Target, a YCII-related domain-containing protein from Propionibacteriaceae: MGTEARGGTGHQGGAVQGERGTVRDAHAGQPSGPILGAMPTYAVHYLYSDDTDKRMQVRPDHRDYLAKQDGLLAGGAYPPSEEPPAGLLIFRGESREAVAAILAEDPYQTNGLVKEVRIVEWRPVLGSAIDHLN

Starting binder, a nanobody: QVQLVESGGGLVQAGGSLRLSCAASGYTDSFRVMGWFRQAPGKEREGVAAMLILEDLNLYADSVKGRFTISRDKGKNTVYLQMDSLKPEDTATYYCAAISITSSGRIEIHWGQGTQVTVSS

Co-folded model of the target and the binder:
Amino acid sequence: MGTEARGGTGHQGGAVQGERGTVRDAHAGQPSGPILGAMPTYAVHYLYSDDTDKRMQVRPDHRDYLAKQDGLLAGGAYPPSEEPPAGLLIFRGESREAVAAILAEDPYQTNGLVKEVRIVEWRPVLGSAIDHLN
Amino acid sequence: QVQLVESGGGLVQAGGSLRLSCAASGYTDSFRVMGWFRQAPGKEREGVAAMLILEDLNLYADSVKGRFTISRDKGKNTVYLQMDSLKPEDTATYYCAAISITSSGRIEIHWGQGTQVTVSS
């Protein structure tokens, strides 16, 4: 519902707009890049609880939930190490509030498997995957 | 010291209405999202409705659009969920939630204890 129920697509019809709080019909055309009206990108840092067994039990639901999110650009866990278990998601969203609301429904969160989440705007500018990040 | 207290649940016939309330107390300055989740037996907790405070935007799960309305009072410490045209599949424990976001980007989710809604056919 994102935004309302926009199944995220309908952007075959190009509408263009200014800012929230004013009206607009925020469909996009096809192209990415400068005309996106720059939906921001966020780095999401998960710090997991120590309950690895339960996390592995819940992981299929977690992955299914994230795979349905139009805004998820990339995600992964850090390999096991001496550091506490953690993960990184790269998420596109209208605002930090909107990303936080989506992540609150993550099965890892609703099952108490995340000790901390930090959401920080991130501006991708370099790399071979950059066209997918902008 | 943040507490969220839900009220207004109960038993209702299909097609009926209920209004849930969630009163927040304590330090609420960093609240950025307030909303309602629900959990039916044997199912995962799912989001129902959310209010994005800085965006001034209300979001709804597809299953409740047009039937449920989230709102808040002028004091901004109480949020409501008006539930109309209730169906048996709306039966669940309903939880109020608030999301705090600090300046460093850390989020905290605060939960109420839940209130039961049962819709009989």

The site combines a helical stretch of the target, around Arg96 to Glu105, with a strand from Glu116 to Val120. Numbering is sequential along each chain, with no antibody scheme. All structures and binding effects here are computed, not measured. Each variant carries mutations in the binder and is compared with the baseline, the best design so far.

## Variant 1

Leu52 in CDR2 rests against target Glu97 and Ala98, and Ile99 in CDR3 against target Ala100. What follows from Leu52 to Trp with Ile99 to Arg?

The variant scores far below the baseline and has no reliable pose. Both side chains grow, so crowding against the helix is plausible.

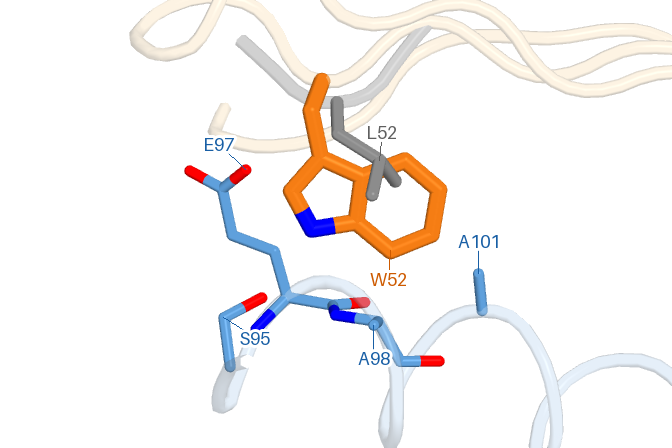
Leu52 to Trp, overlaid on the earlier pose near target Glu97 and Ala98, with the old side chain gray, the new one orange and target residues blue. Throughout, dashed lines are the polar contacts of just the one model drawn; only those that persist from model to model count as bonds in the text.

## Variant 2

In CDR3, Ile101 packs against target Arg96 and Glu97, while Gly105 makes a backbone hydrogen bond with target Ile119. How do Ile101 to Tyr and Gly105 to Tyr fare?

They are expected to reduce affinity sharply, and the binder cannot be placed with confidence. There may be too little room for one or both rings.

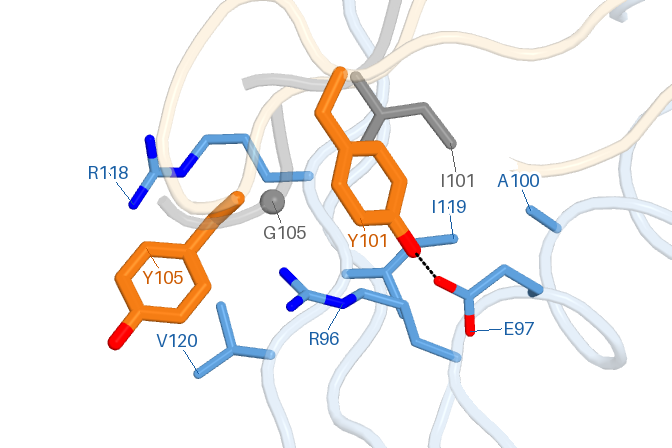
Ile101 to Tyr and Gly105 to Tyr near target Arg96, Glu97 and Ile119.

## Variant 3

Leu52 lies on the helix, and CDR3's Ser104 grazes target Arg118 and Val120. What about Leu52 to Val with Ser104 to Lys?

This pair scores below the baseline, with an uncertain pose. Valine may not reach the helix, or lysine may be repelled by Arg118.

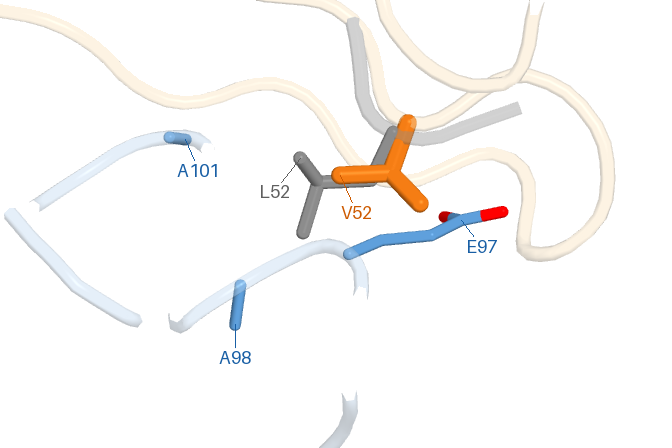
Leu52 to Val, overlaid on the earlier pose near target Glu97 and Ala98.

## Variant 4

Val33 in CDR1 and Leu54 in CDR2 both touch target Glu97, and Leu54 adds a backbone hydrogen bond. What do Val33 to Met and Leu54 to Val do?

A large loss of affinity is expected. No dependable pose emerges, so contacts cannot show which mutation is responsible.

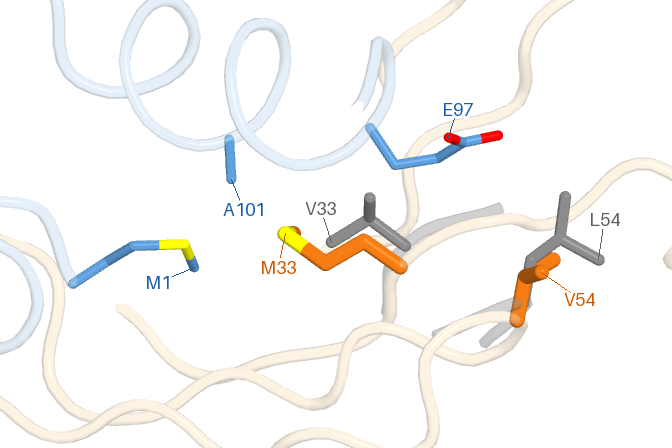
Val33 to Met and Leu54 to Val near target Glu97 and Ala101.

## Variant 5

Glu55 in CDR2 hydrogen-bonds to target Ser95, and Ser104 sits at the strand's edge. Where do Glu55 to Phe and Ser104 to Asp land?

They score far below the baseline, with no trustworthy pose. Phenylalanine cannot make glutamate's hydrogen bond, which may contribute.

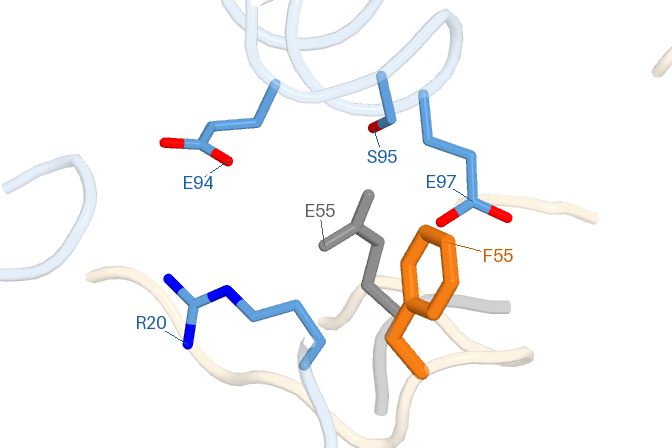
Glu55 to Phe, overlaid on the earlier pose near target Glu94 and Ser95.

## Variant 6

Gly105 pairs with target Ile119, and CDR3's Ile109 packs against target Ala104. What is the effect of Gly105 to Gln with Ile109 to Leu?

Affinity is expected to fall steeply, and the pose is unresolved. The loop may need glycine's flexibility, although the leucine could also matter.

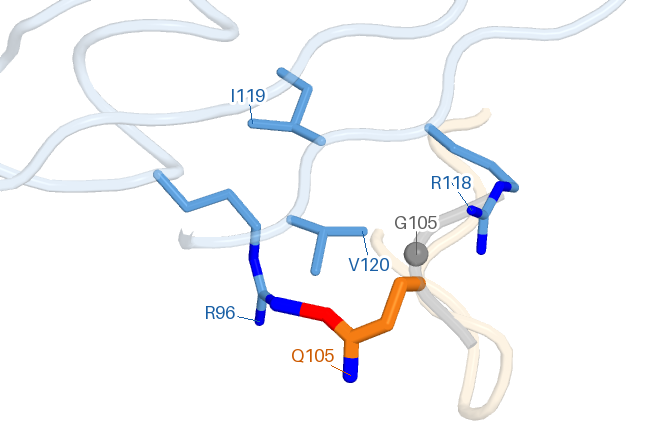
Gly105 to Gln near target Arg118, Ile119 and Val120.

## Variant 7

Ser104 and Gly105 both lie along target Arg118 to Val120. How does the loop take Ser104 to Gly with Gly105 to Pro?

The variant scores well below the baseline and finds no convincing pose. Proline restricts the backbone and may distort the approach to the strand.

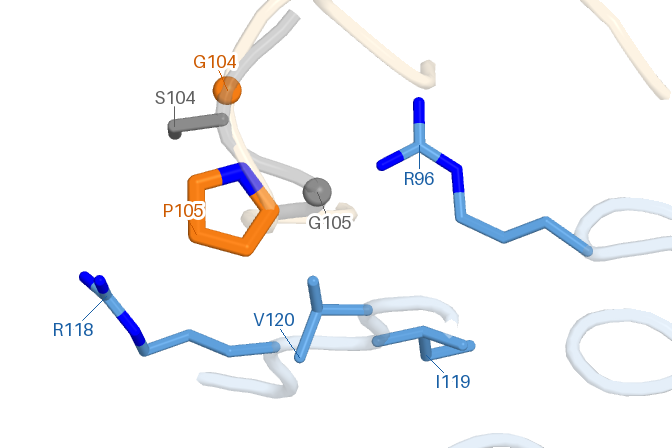
Ser104 to Gly and Gly105 to Pro near target Arg118 and Ile119.

## Variant 8

CDR1's Arg32 packs against target Glu97, as does Leu54. What comes of Arg32 to Asn with Leu54 to Gly?

It scores about level with the baseline, which stays. In a shifted pose, Asn32 hydrogen-bonds to Glu97, but Gly54 loses steady contact and binder Ile53 loses its backbone bond to Glu97. Gain and loss may cancel.

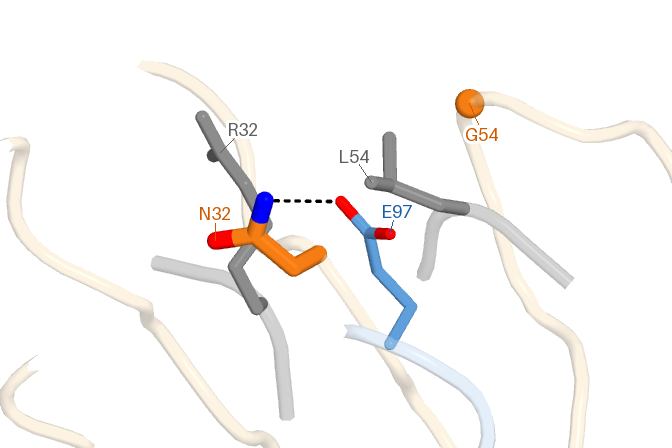
Arg32 to Asn and Leu54 to Gly beside target Glu97.

## Variant 9

CDR2's Leu57 brushes target Arg20, and CDR3's Arg106 forms a salt bridge with target Glu116. What happens with Leu57 to Lys and Arg106 to Tyr?

The pair is expected to enhance affinity and becomes the baseline. The pose shifts: Tyr106 packs against target Glu116 and Arg118, Ser104 gains a backbone hydrogen bond to Arg118, and Lys57 just reaches target Glu94. Broader strand contact may outweigh the lost salt bridge, and lysine suits an acidic neighbor.

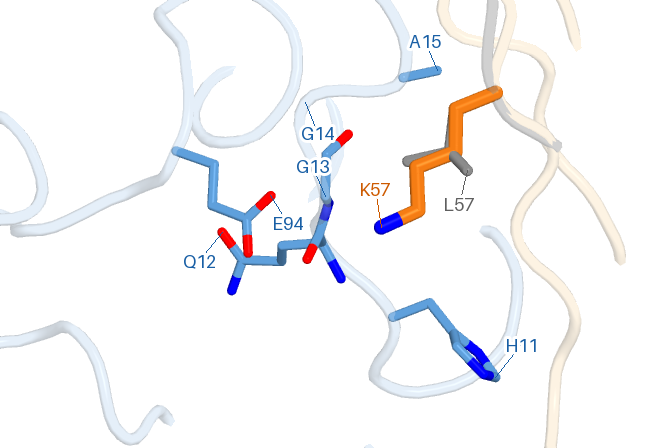
Leu57 to Lys near target Glu94, with the old binder overlaid on the new pose.

## Variant 10

CDR2's Leu59 has no steady contact, while CDR3's Ile107 pairs with the backbone of target Val117 and packs against Val117 and Ile119. How do Leu59 to Met and Ile107 to Val compare?

They score above the baseline, and both are kept. As the pose adjusts, Val107 retains isoleucine's contacts and Met59 reaches target Ala15. The smaller, strand-friendly valine may fit more easily, but either mutation could account for the gain.

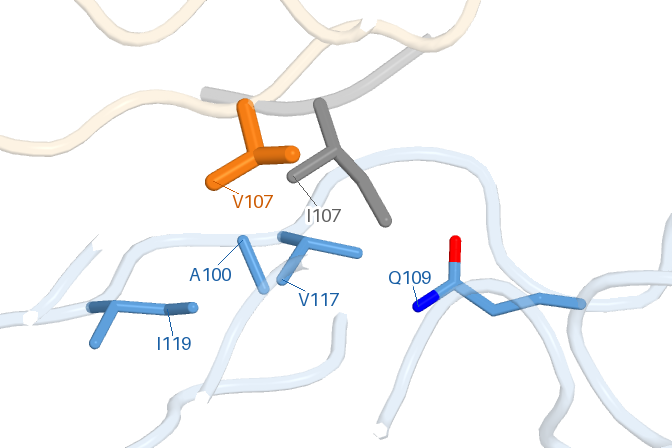
Ile107 to Val near target Val117 and Ile119.

## Variant 11

The backbone of CDR2's Ile53 hydrogen-bonds to target Glu97, and that of Gly105 to target Ile119. What results from Ile53 to Arg with Gly105 to Asp?

This is expected to reduce affinity greatly. Asp105 keeps the backbone bond, forms a salt bridge with target Arg96 and touches Val120, but the pose moves and Arg53 has no steady contact. The lost Glu97 bond or strain at position 105 may outweigh these additions.

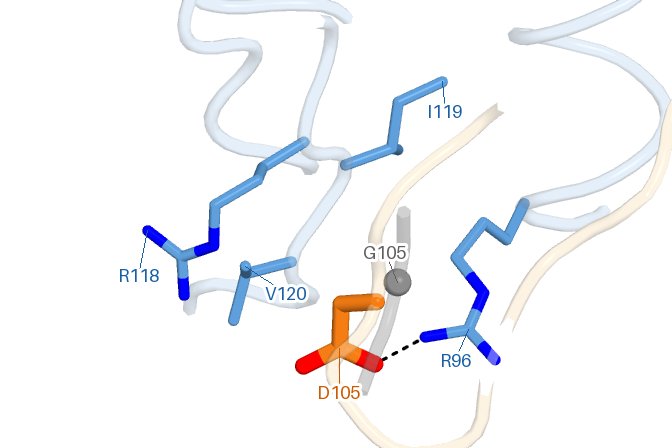
Gly105 to Asp near target Arg96, Ile119 and Val120.

## Variant 12

Arg32 now only skims target Glu97, and CDR2's Asn58 has no steady partner. What about Arg32 to Asn with Asn58 to Ser?

The variant scores above the baseline and replaces it. Asn32 packs against Glu97 and hydrogen-bonds to it, Ser58 stays clear of the target, and a shift brings Met59 onto target Ile102. The hydrogen bond, also seen in variant 8, probably helps, though it is never tested alone.

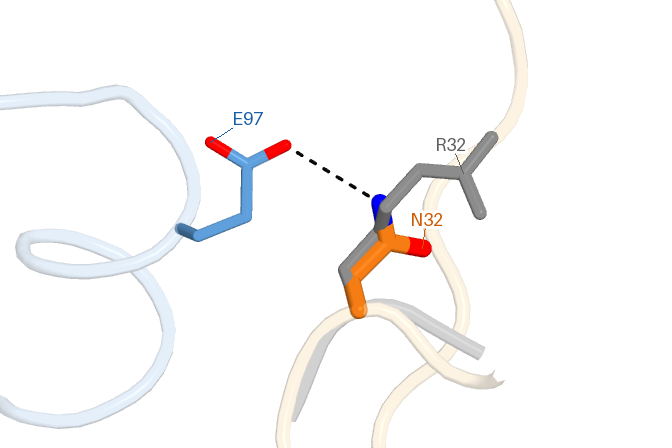
Arg32 to Asn beside target Glu97.

## Variant 13

In this baseline, neither Leu54 nor CDR3's Ser100 steadily touches the target. What do Leu54 to Phe and Ser100 to Thr bring?

Predicted affinity is essentially unchanged, and neither is kept. The pose shifts, but Phe54 only grazes target Glu97 and Thr100 finds no partner, so both seem peripheral.

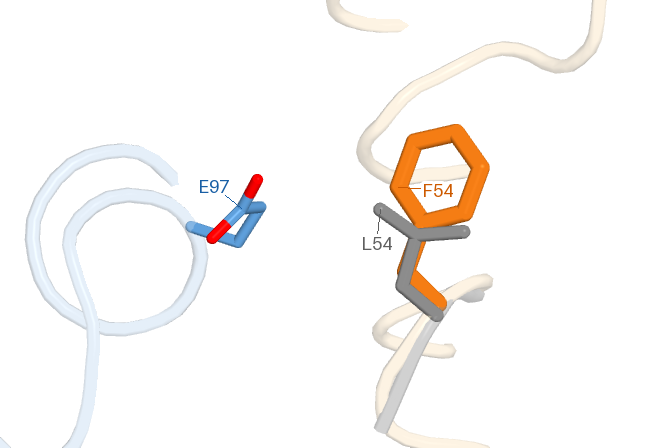
Leu54 to Phe near target Glu97.

## Variant 14

Ser104 has a backbone hydrogen bond to target Arg118, and Gly105 to target Ile119. How do Ser104 to Val and Gly105 to Pro fare?

They score far below the baseline. Pro105 keeps the Ile119 bond and packs against target Arg118 and Val120, but Val104 loses its bond and merely brushes target Arg96. Met59 also leaves target Ile102. A stiffer loop may be pulling the binder out of position.

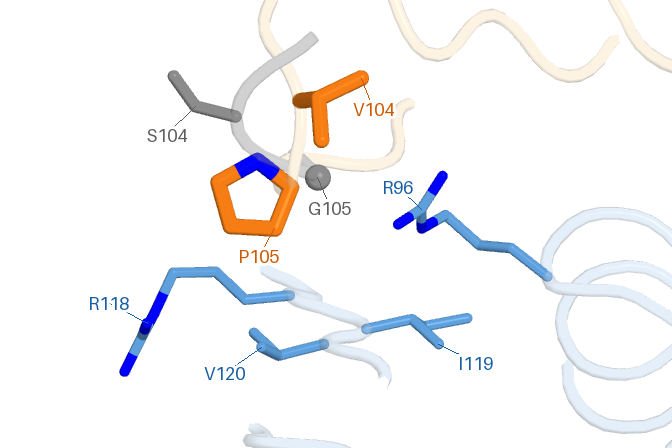
Ser104 to Val and Gly105 to Pro near target Arg96, Arg118 and Val120.

## Variant 15

Val33 packs against target Glu97 and Ala101, and Val107 against target Val117 and Ile119. What follows from Val33 to Met with Val107 to Leu?

Affinity is expected to drop substantially. Leu107 adds contact with target Ala100, but Met33 loses Glu97, Leu52 leaves the helix, and Glu55 loses its bond to target Ser95. The longer side chains may lever CDR2 away.

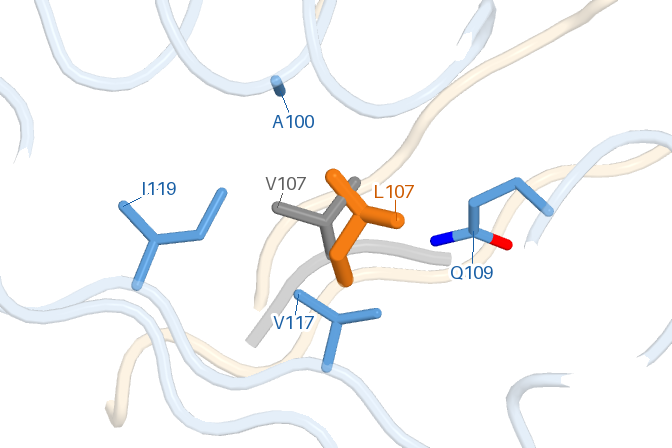
Val107 to Leu near target Ala100, Val117 and Ile119, with the old binder overlaid on the new pose.

## Variant 16

Ile101 rests on target Arg96 and Glu97, and Val107 on the strand. Where do Ile101 to Thr and Val107 to Met land?

The pair scores far below the baseline. Thr101 loses Glu97, while Met107 trades target Ile119 for Ala100, Leu103 and Ala104. In the shifted pose, binder Thr102 gains a backbone bond to Arg96, but Met59 leaves target Ile102. Added helix contacts apparently do not compensate for the packing lost.

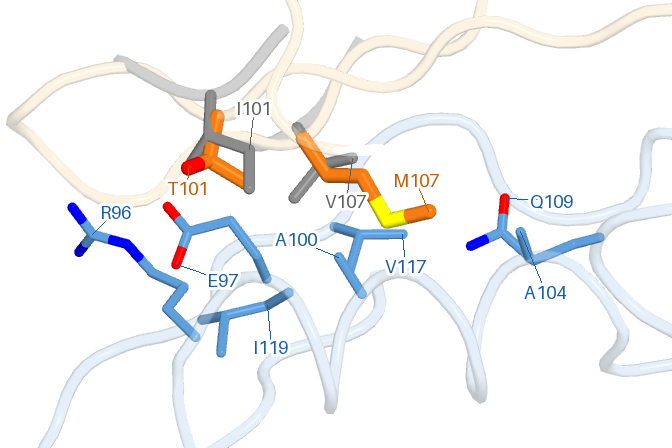
Ile101 to Thr and Val107 to Met near target Arg96, Ala100 and Val117.

## What this target wants

The best design is variant 12: QVQLVESGGGLVQAGGSLRLSCAASGYTDSFNVMGWFRQAPGKEREGVAAMLILEDKSMYADSVKGRFTISRDKGKNTVYLQMDSLKPEDTATYYCAAISITSSGYVEIHWGQGTQVTVSS

It carries Arg32 to Asn, Leu57 to Lys, Asn58 to Ser, Leu59 to Met, Arg106 to Tyr and Ile107 to Val. It scores far above the starting binder, with a confidently predicted interface.

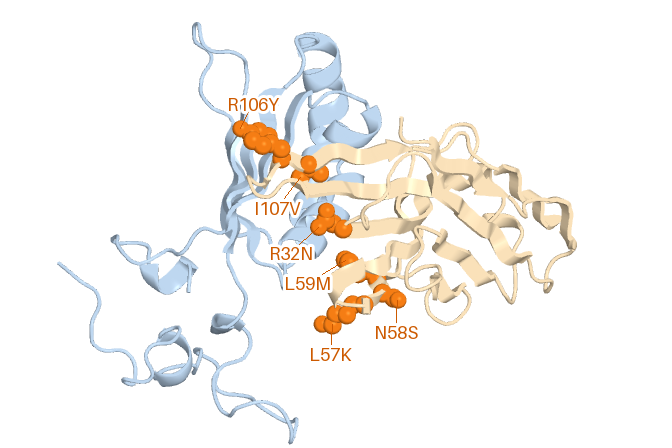
The whole final complex, with the target pale blue, the binder pale orange and side chains that differ from the start as orange spheres.

The predictions favor a CDR3 that pairs its backbone with target Val117 to Ile119, using Ser104, Gly105, an aromatic Tyr106 and a compact Val107. Against the helix they favor the hydrophobic Val33, Leu52, Met59, Ile99, Ile101 and Ile109, supported by framework Phe37 and Gly47, whose contacts go untested. Polar side chains suit the edge: Asn32 bonds to target Glu97, Glu55 bonds to target Ser95, and Lys57 forms a salt bridge with target Glu94.

The predictions disfavor replacing Gly105, resizing Leu52, or putting longer side chains at binder positions 33 and 107, even when new contacts appear. Every mutation comes with a partner, so these preferences remain inferences.